User: A tryptophan sits on a strand in the binding site of my target, a ModE family transcriptional regulator from Archaeoglobales.

The target sequence is MEVGLRFWIEFEGKPVMGRGGYDILKNIEKFQSISKASRALGMSYRFIWDYIRRMENVLGERVVESEKGGVEGGRTTLTPLGKKLIDIYENFENTLKSALNGVRGIVEEVGENKVVITLDNNEFNIGDAVVIFKNGKIPRVKVK

The starting binder, a 63-residue miniprotein, is MEVDISIDGNYLIIKLSFSKDGKKFSLKIEIPYSKEFEKSEKLKRLVYSIIIEFFKDSKKFLN

This is the structural model for those sequences.
Amino acid sequence: MEVGLRFWIEFEGKPVMGRGGYDILKNIEKFQSISKASRALGMSYRFIWDYIRRMENVLGERVVESEKGGVEGGRTTLTPLGKKLIDIYENFENTLKSALNGVRGIVEEVGENKVVITLDNNEFNIGDAVVIFKNGKIPRVKVK
Amino acid sequence: MEVDISIDGNYLIIKLSFSKDGKKFSLKIEIPYSKEFEKSEKLKRLVYSIIIEFFKDSKKFLN
């Protein structure tokens, strides 16, 4: 079974960014140019600027910064906050993917209140809380 | 970390909130509700998996 999932970041109860905002910031980081990001994403230049301004208004801090350019025009780069938003979004996305894919294992022994499971790989530490699905699969989820 | 779960129209909403220095940022997760998505083990599995994974790494998001 496949389940569609959307997620986004809020600050003080107000939307900051979801996938669209993340894609904008990644392309600005890559190209250092809103015009090039606009072409790469198929988003208008004005839409990108409006999105960024909304993020900055909610956060109270700049997400991008512009440098004046000579004949070639200016360039636009991420501030430290802009880079942090990318990291936060990627960490959220990776954590969601881990929660939805899980680690596979086979029950080797069963006790009264314990099971011994051999895992395909072990990413667990003492104290981790886990959910185990017997004969089941976590629904596949697409991040939109 | 605070966890809020609600139903909003045709969506299940999970809100994970992280506070630092009196300021709150949140991750909102929107999952389409379907008639196949009843009070079932599948819904519980999904919700628990999400909460547990974010609880493990909650300090990471408080920065």

Reply: That is the target's Trp8, on a strand that pairs with the binder's third strand. Every structure and binding effect here is computed by a predictive model, not measured. Each trial is compared with the parent sequence, the best design so far. Mutated residues are the binder's, and their contact partners are the target's.

User: The first trial puts arginine in place of Glu36, a loop residue without steady contacts, and leucine in place of Phe61, a helix residue against Asn91 and Phe92. Would you estimate that this strengthens, weakens or preserves binding?

Reply: Preserves it, by this estimate, so the parent stays. Arg36 finds no partner, while Leu61 keeps both contacts, probably being large and nonpolar enough to stand in.

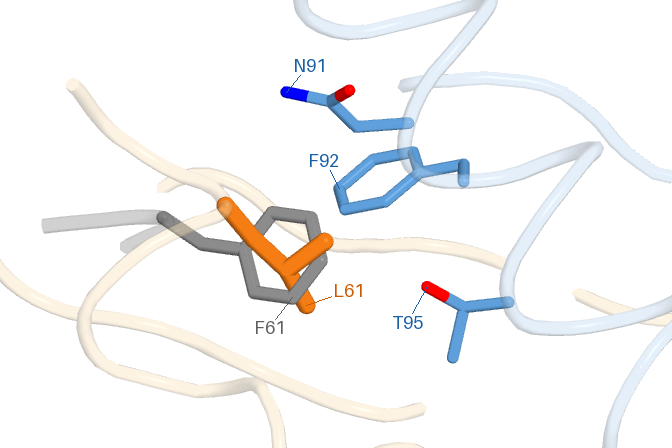
Leucine in place of Phe61 near Asn91 and Phe92, with the old side chain gray, the new orange and target residues blue. Each close-up shows one of several predicted models, with close polar atoms joined by dashes; the text goes by what most predictions agree on, which may be fewer bonds.

User: Does the interface suffer with arginine in place of Ile29, which touches Leu5 and Leu96 from the strand, and histidine in place of Phe54, which touches Phe92, Thr95 and Leu96 from the helix?

Reply: Yes, predicted binding suffers badly, and no reliable pose emerges. Both mutations bring polar groups into a hydrophobic patch, where shedding water is probably too costly.

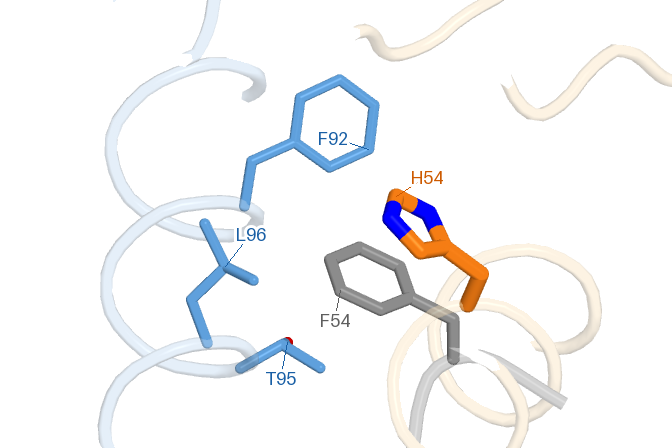
Histidine in place of Phe54, overlaid on the parent's pose near Phe92, Thr95 and Leu96.

User: Lys28 lies against Trp8 and forms a salt bridge with Glu10, while Arg45 rests on Phe133. Describe the affinity change with histidine in place of Lys28 and tyrosine in place of Arg45.

Reply: Predicted affinity rises, and this becomes the parent sequence. His28 keeps the backbone hydrogen bonding to Trp8, and the binder's Lys15 takes over the salt bridge. Tyr45 still meets Phe133. Both new rings may suit their aromatic neighbors, but their contributions cannot be separated.

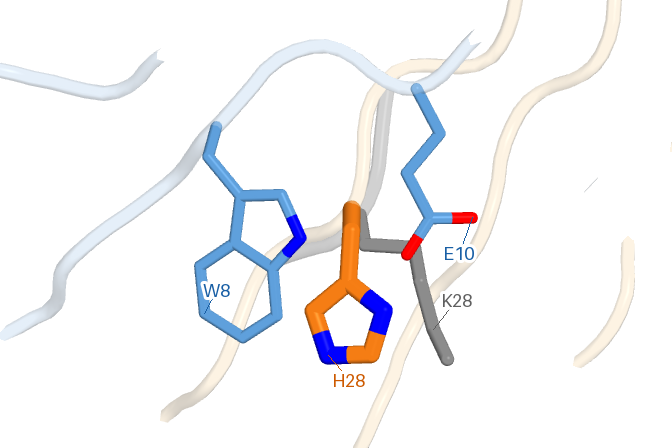
Histidine in place of Lys28, beside Trp8 and Glu10.

User: Should I prioritize methionine in place of Lys15 with tyrosine in place of Ser26? Both old residues engage Glu10, the serine through its backbone.

Reply: No, predicted binding falls sharply. Tyr26 keeps the backbone bond, but Met15 only grazes Glu10, and the binder's Lys24 loses its hydrogen bonds to Glu12. The lost salt bridge and frayed strand pairing may both matter.

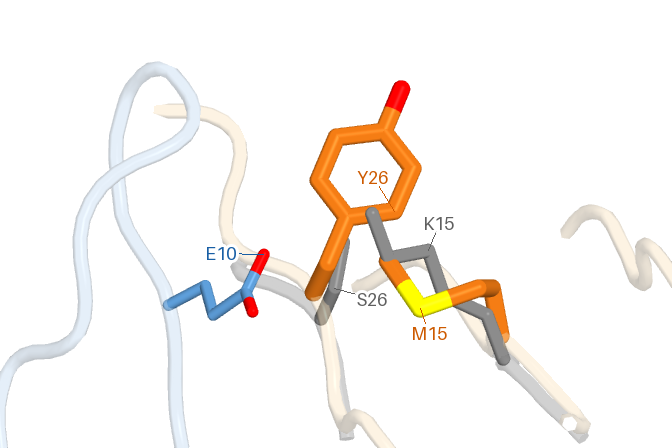
Methionine in place of Lys15 and tyrosine in place of Ser26, near Glu10.

User: Lys24 hydrogen-bonds to Glu12, and Glu53 lies against Thr95 and Ala99. Does arginine in place of each cost us anything?

Reply: No cost is predicted, and no gain, so the parent stays. Arg24 keeps the backbone bonds, which need no particular side chain. Arg53 adds a salt bridge to Glu123, perhaps too exposed to count for much.

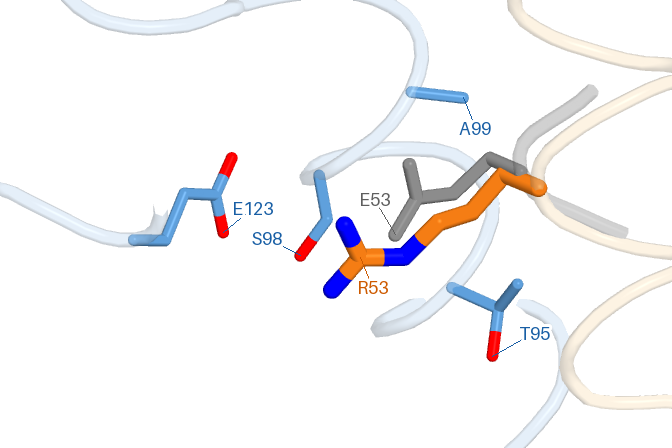
Arginine in place of Glu53, with Thr95, Ala99 and Glu123.

User: Glu30 forms a salt bridge with Arg6 and touches Trp8, while Leu46 contacts Leu100. What is your estimate for arginine in place of Glu30 with phenylalanine in place of Leu46?

Reply: Binding weakens, by this estimate. Phe46 gains Val3, Pro139 and Val141, but Arg30 sets a positive charge beside Arg6, and the binder's Lys15 loses its salt bridge. The poorer charge pairing plausibly outweighs the added packing.

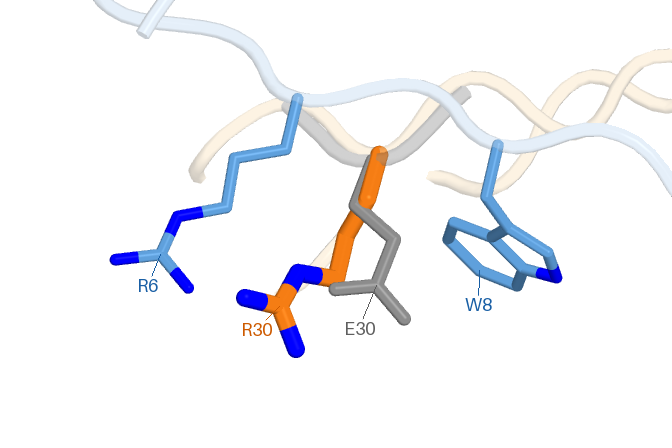
Arginine in place of Glu30, beside Arg6 and Trp8.

User: Would isoleucine in place of Tyr45, which rests on Phe133, and asparagine in place of Glu53, which rests on Thr95 and Ala99, damage the interface?

Reply: No, binding likely holds, though the parent stays. Ile45 still meets Phe133, suggesting that a ring is optional there. Asn53 keeps only Ala99, and new polar contacts along the binder's helix may compensate.

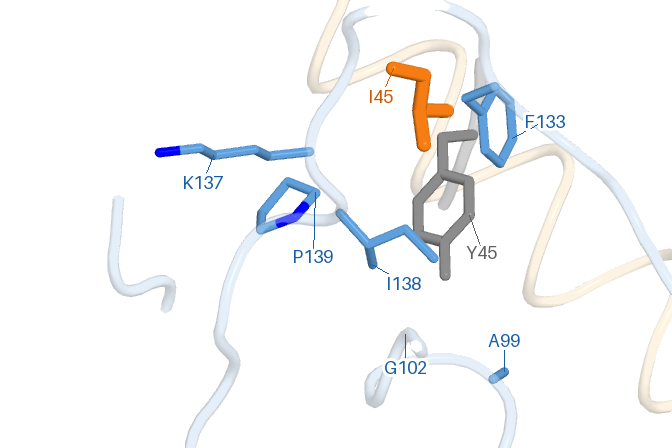
Isoleucine in place of Tyr45, near Phe133 and Pro139.

User: Leu27 sits against Phe7 and Phe92, while Ser49 just brushes Ala99. How does affinity respond to glutamine in place of Leu27 and phenylalanine in place of Ser49?

Reply: Predicted affinity falls steeply, leaving no dependable pose. A polar amide probably fits poorly between two phenylalanines, though the bulky Phe49 could also crowd the target's helix.

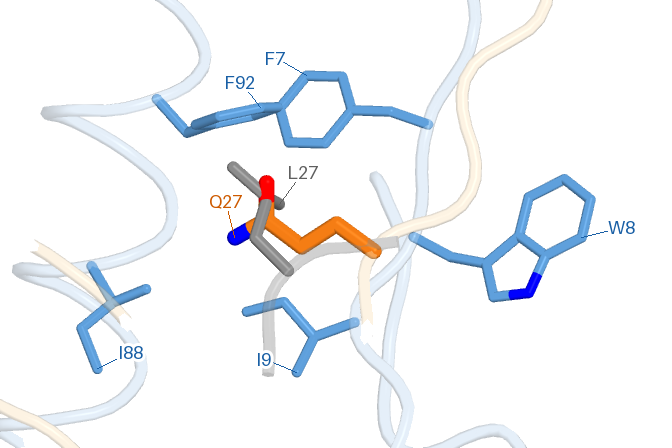
Glutamine in place of Leu27, near Phe7 and Phe92.

User: Phe25 touches Phe11, and Lys42 lies near the like-charged Lys137. Is lysine in place of Phe25, with tryptophan in place of Lys42, worth prioritizing?

Reply: Not particularly, since predicted binding is about unchanged, and the parent stays. Lys25 lies along Ile88 and Phe92, while Trp42 covers Ile138, Pro139 and Val141. Added packing and relieved repulsion might offset the lost ring.

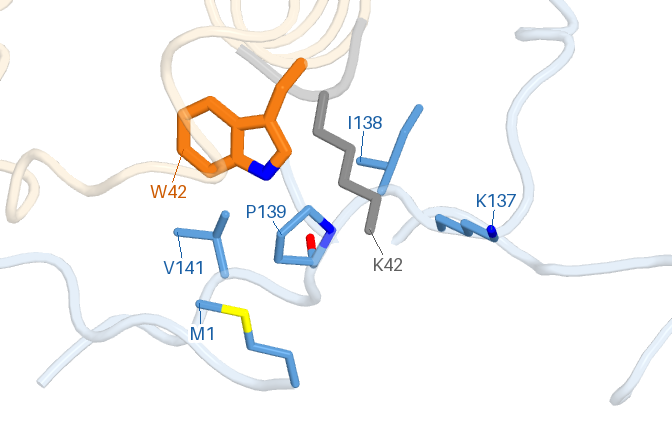
Tryptophan in place of Lys42, with Lys137, Ile138, Pro139 and Val141.

User: Is there a cost to threonine in place of Leu27, the partner of Phe7 and Phe92, with glutamate in place of Ile29, now only loosely touching Leu5, Arg6, Phe7 and Leu96?

Reply: Yes, a large predicted loss, with no trustworthy pose. Both side chains face the hydrophobic patch, which probably disfavors a small polar group and a buried charge.

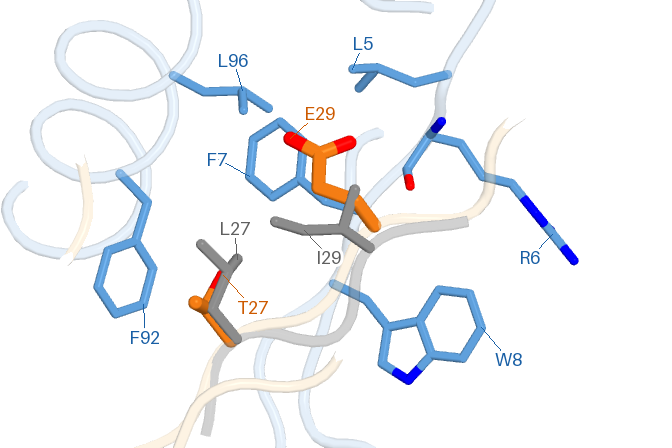
Threonine in place of Leu27 and glutamate in place of Ile29, overlaid on the parent's pose near Phe7, Phe92 and Leu96.

User: His28 contacts Trp8 and Glu10, and Tyr45 contacts Phe133. Does lysine in place of both strengthen, weaken or preserve binding?

Reply: Weakens it, by this estimate. Lys28 regains the Glu10 salt bridge, but the binder's Lys15 loses it. Lys45 still reaches Phe133, which may prefer an uncharged partner like tyrosine or isoleucine, though neither mutation is isolated.

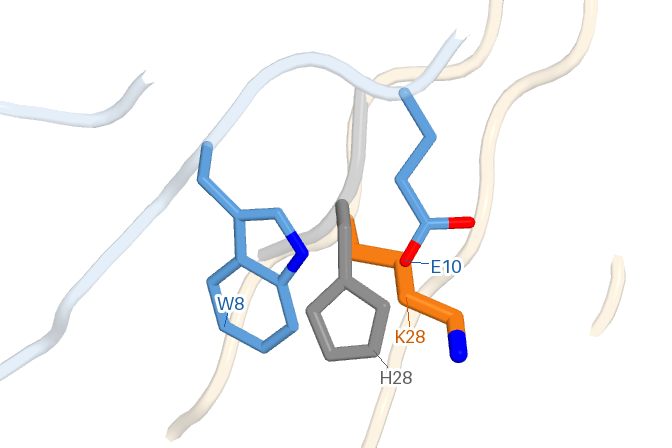
Lysine in place of His28, beside Trp8 and Glu10.

User: Is the interface harmed by glutamate in place of Lys15, the partner of Glu10, with valine in place of Phe61, which touches Asn91 and Phe92?

Reply: Yes, binding likely suffers. Glu15 puts a negative charge beside Glu10, and the shorter Val61 reaches only Phe92. Either could explain the drop.

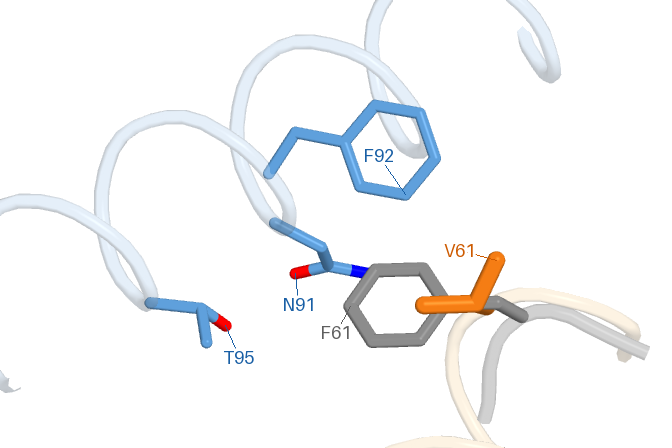
Valine in place of Phe61, near Asn91 and Phe92.

User: Pro32 rests on Gly4 at the strand's end, and Asp57 grazes Thr95 from the helix. Describe the effect of aspartate in place of Pro32 and glutamine in place of Asp57.

Reply: Predicted affinity rises greatly, making this the parent sequence. Asp32 adds backbone hydrogen bonding with Gly4, probably because it has the amide hydrogen that proline lacks. The longer, neutral Gln57 lies against Ile88, Asn91 and Phe92. The pose shifts too, and the binder's Phe37 reaches Leu100, so neither mutation alone gets the credit.

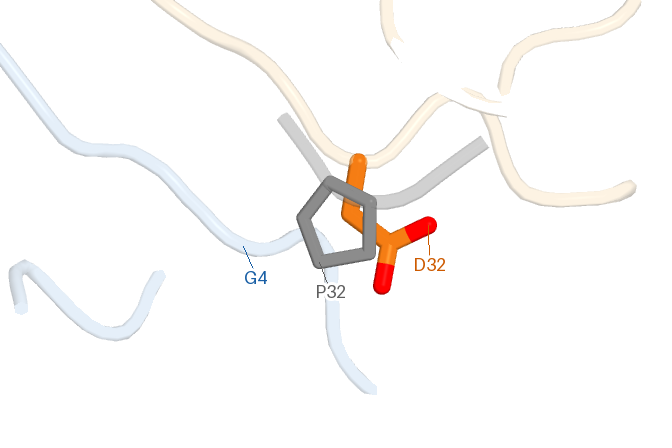
Aspartate in place of Pro32, beside Gly4.

User: Phe61 now nestles against Phe11, Leu81 and Ile88, while Glu2 has no steady partner. Should I prioritize lysine in place of Glu2 with valine in place of Phe61?

Reply: No, predicted binding falls. Lys2 makes no lasting contact either, and Val61 hardly reaches Ile88, so an underfilled hydrophobic pocket is the likelier cause.

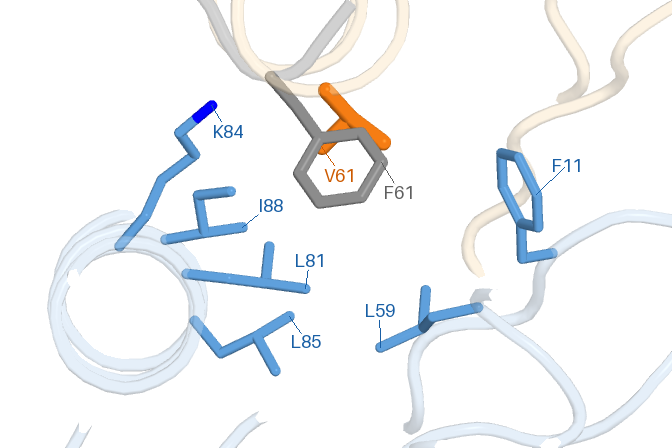
Valine in place of Phe61, near Phe11, Leu81 and Ile88.

User: Ile29 now contacts Phe7 and Leu96, and Phe54 contacts Phe92. Do we lose anything with valine in place of Ile29 and arginine in place of Phe54?

Reply: Yes, much of the predicted binding is lost, and the pose moves. Val29 keeps only Leu96, while Arg54 turns to Ala99 and hydrogen-bonds to Ser98. That bond probably cannot replace the hydrophobic packing given up.

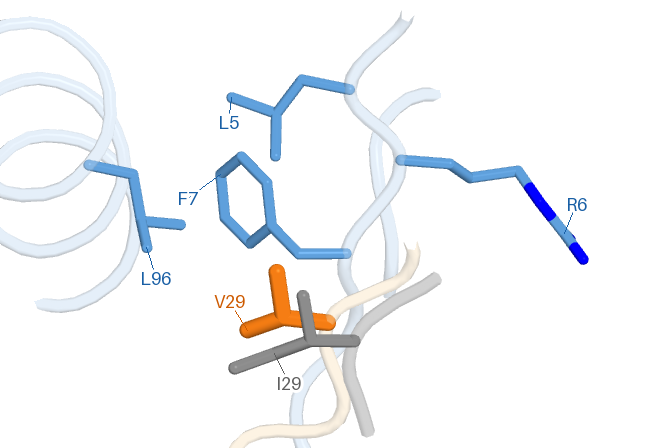
Valine in place of Ile29, near Phe7 and Leu96.

User: What is your estimate for threonine in place of Ser34, a loop residue without steady contacts, and glycine in place of Phe61, which meets Phe11, Leu81 and Ile88?

Reply: Binding weakens greatly, by this estimate. Neither new residue holds a contact, the pose shifts, and the binder's Ile29 leaves Phe7 and Leu96. Glycine probably empties the pocket and may loosen the helix.

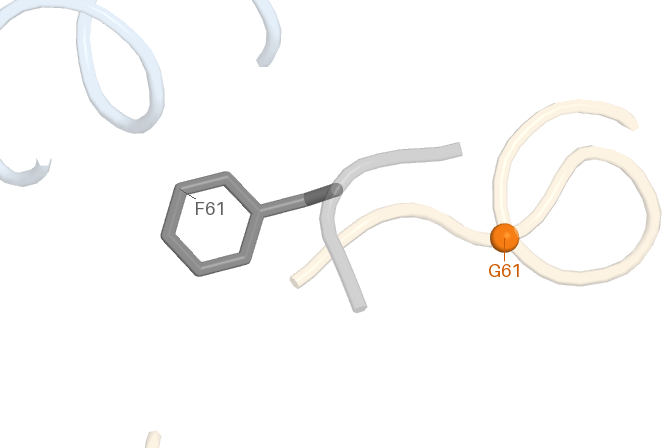
Glycine in place of Phe61, with the parent overlaid on the new pose and no target residue near enough to draw.

User: Which design comes out best, and what does this target want?

Reply: The best, predicted to bind far better than the start, carries His28, Asp32, Tyr45 and Gln57: MEVDISIDGNYLIIKLSFSKDGKKFSLHIEIDYSKEFEKSEKLKYLVYSIIIEFFKQSKKFLN

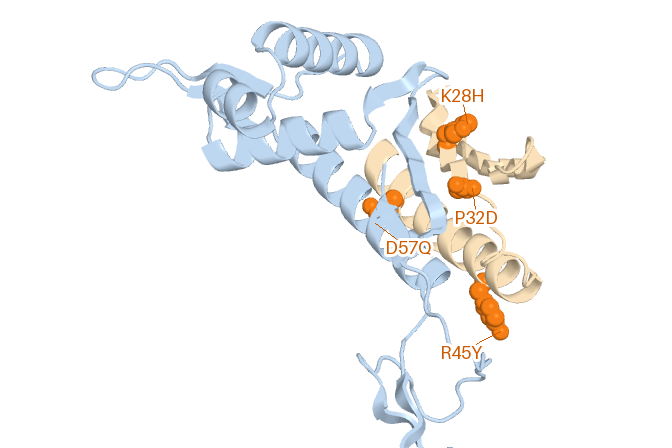
The final complex, target pale blue and binder pale orange, with side chains changed from the start as orange spheres.

The predictions favor a binder strand paired with the target from Gly4 to Glu12, with a backbone donor at binder position 32. They favor substantial hydrophobic side chains at binder positions 27, 29 and 54, covering the target's Phe7, Phe92 and Leu96, and a large one at 61 for Phe11, Leu81 and Ile88. Glutamine suits 57, an uncharged residue suits 45, and glutamate at 30 complements the target's Arg6, while 24 and 53 appear tolerant.

They disfavor polar groups in the hydrophobic patch, small residues at 61, and like charges facing the target's Arg6 or Glu10. Because the mutations come in pairs, each single-position preference remains an inference.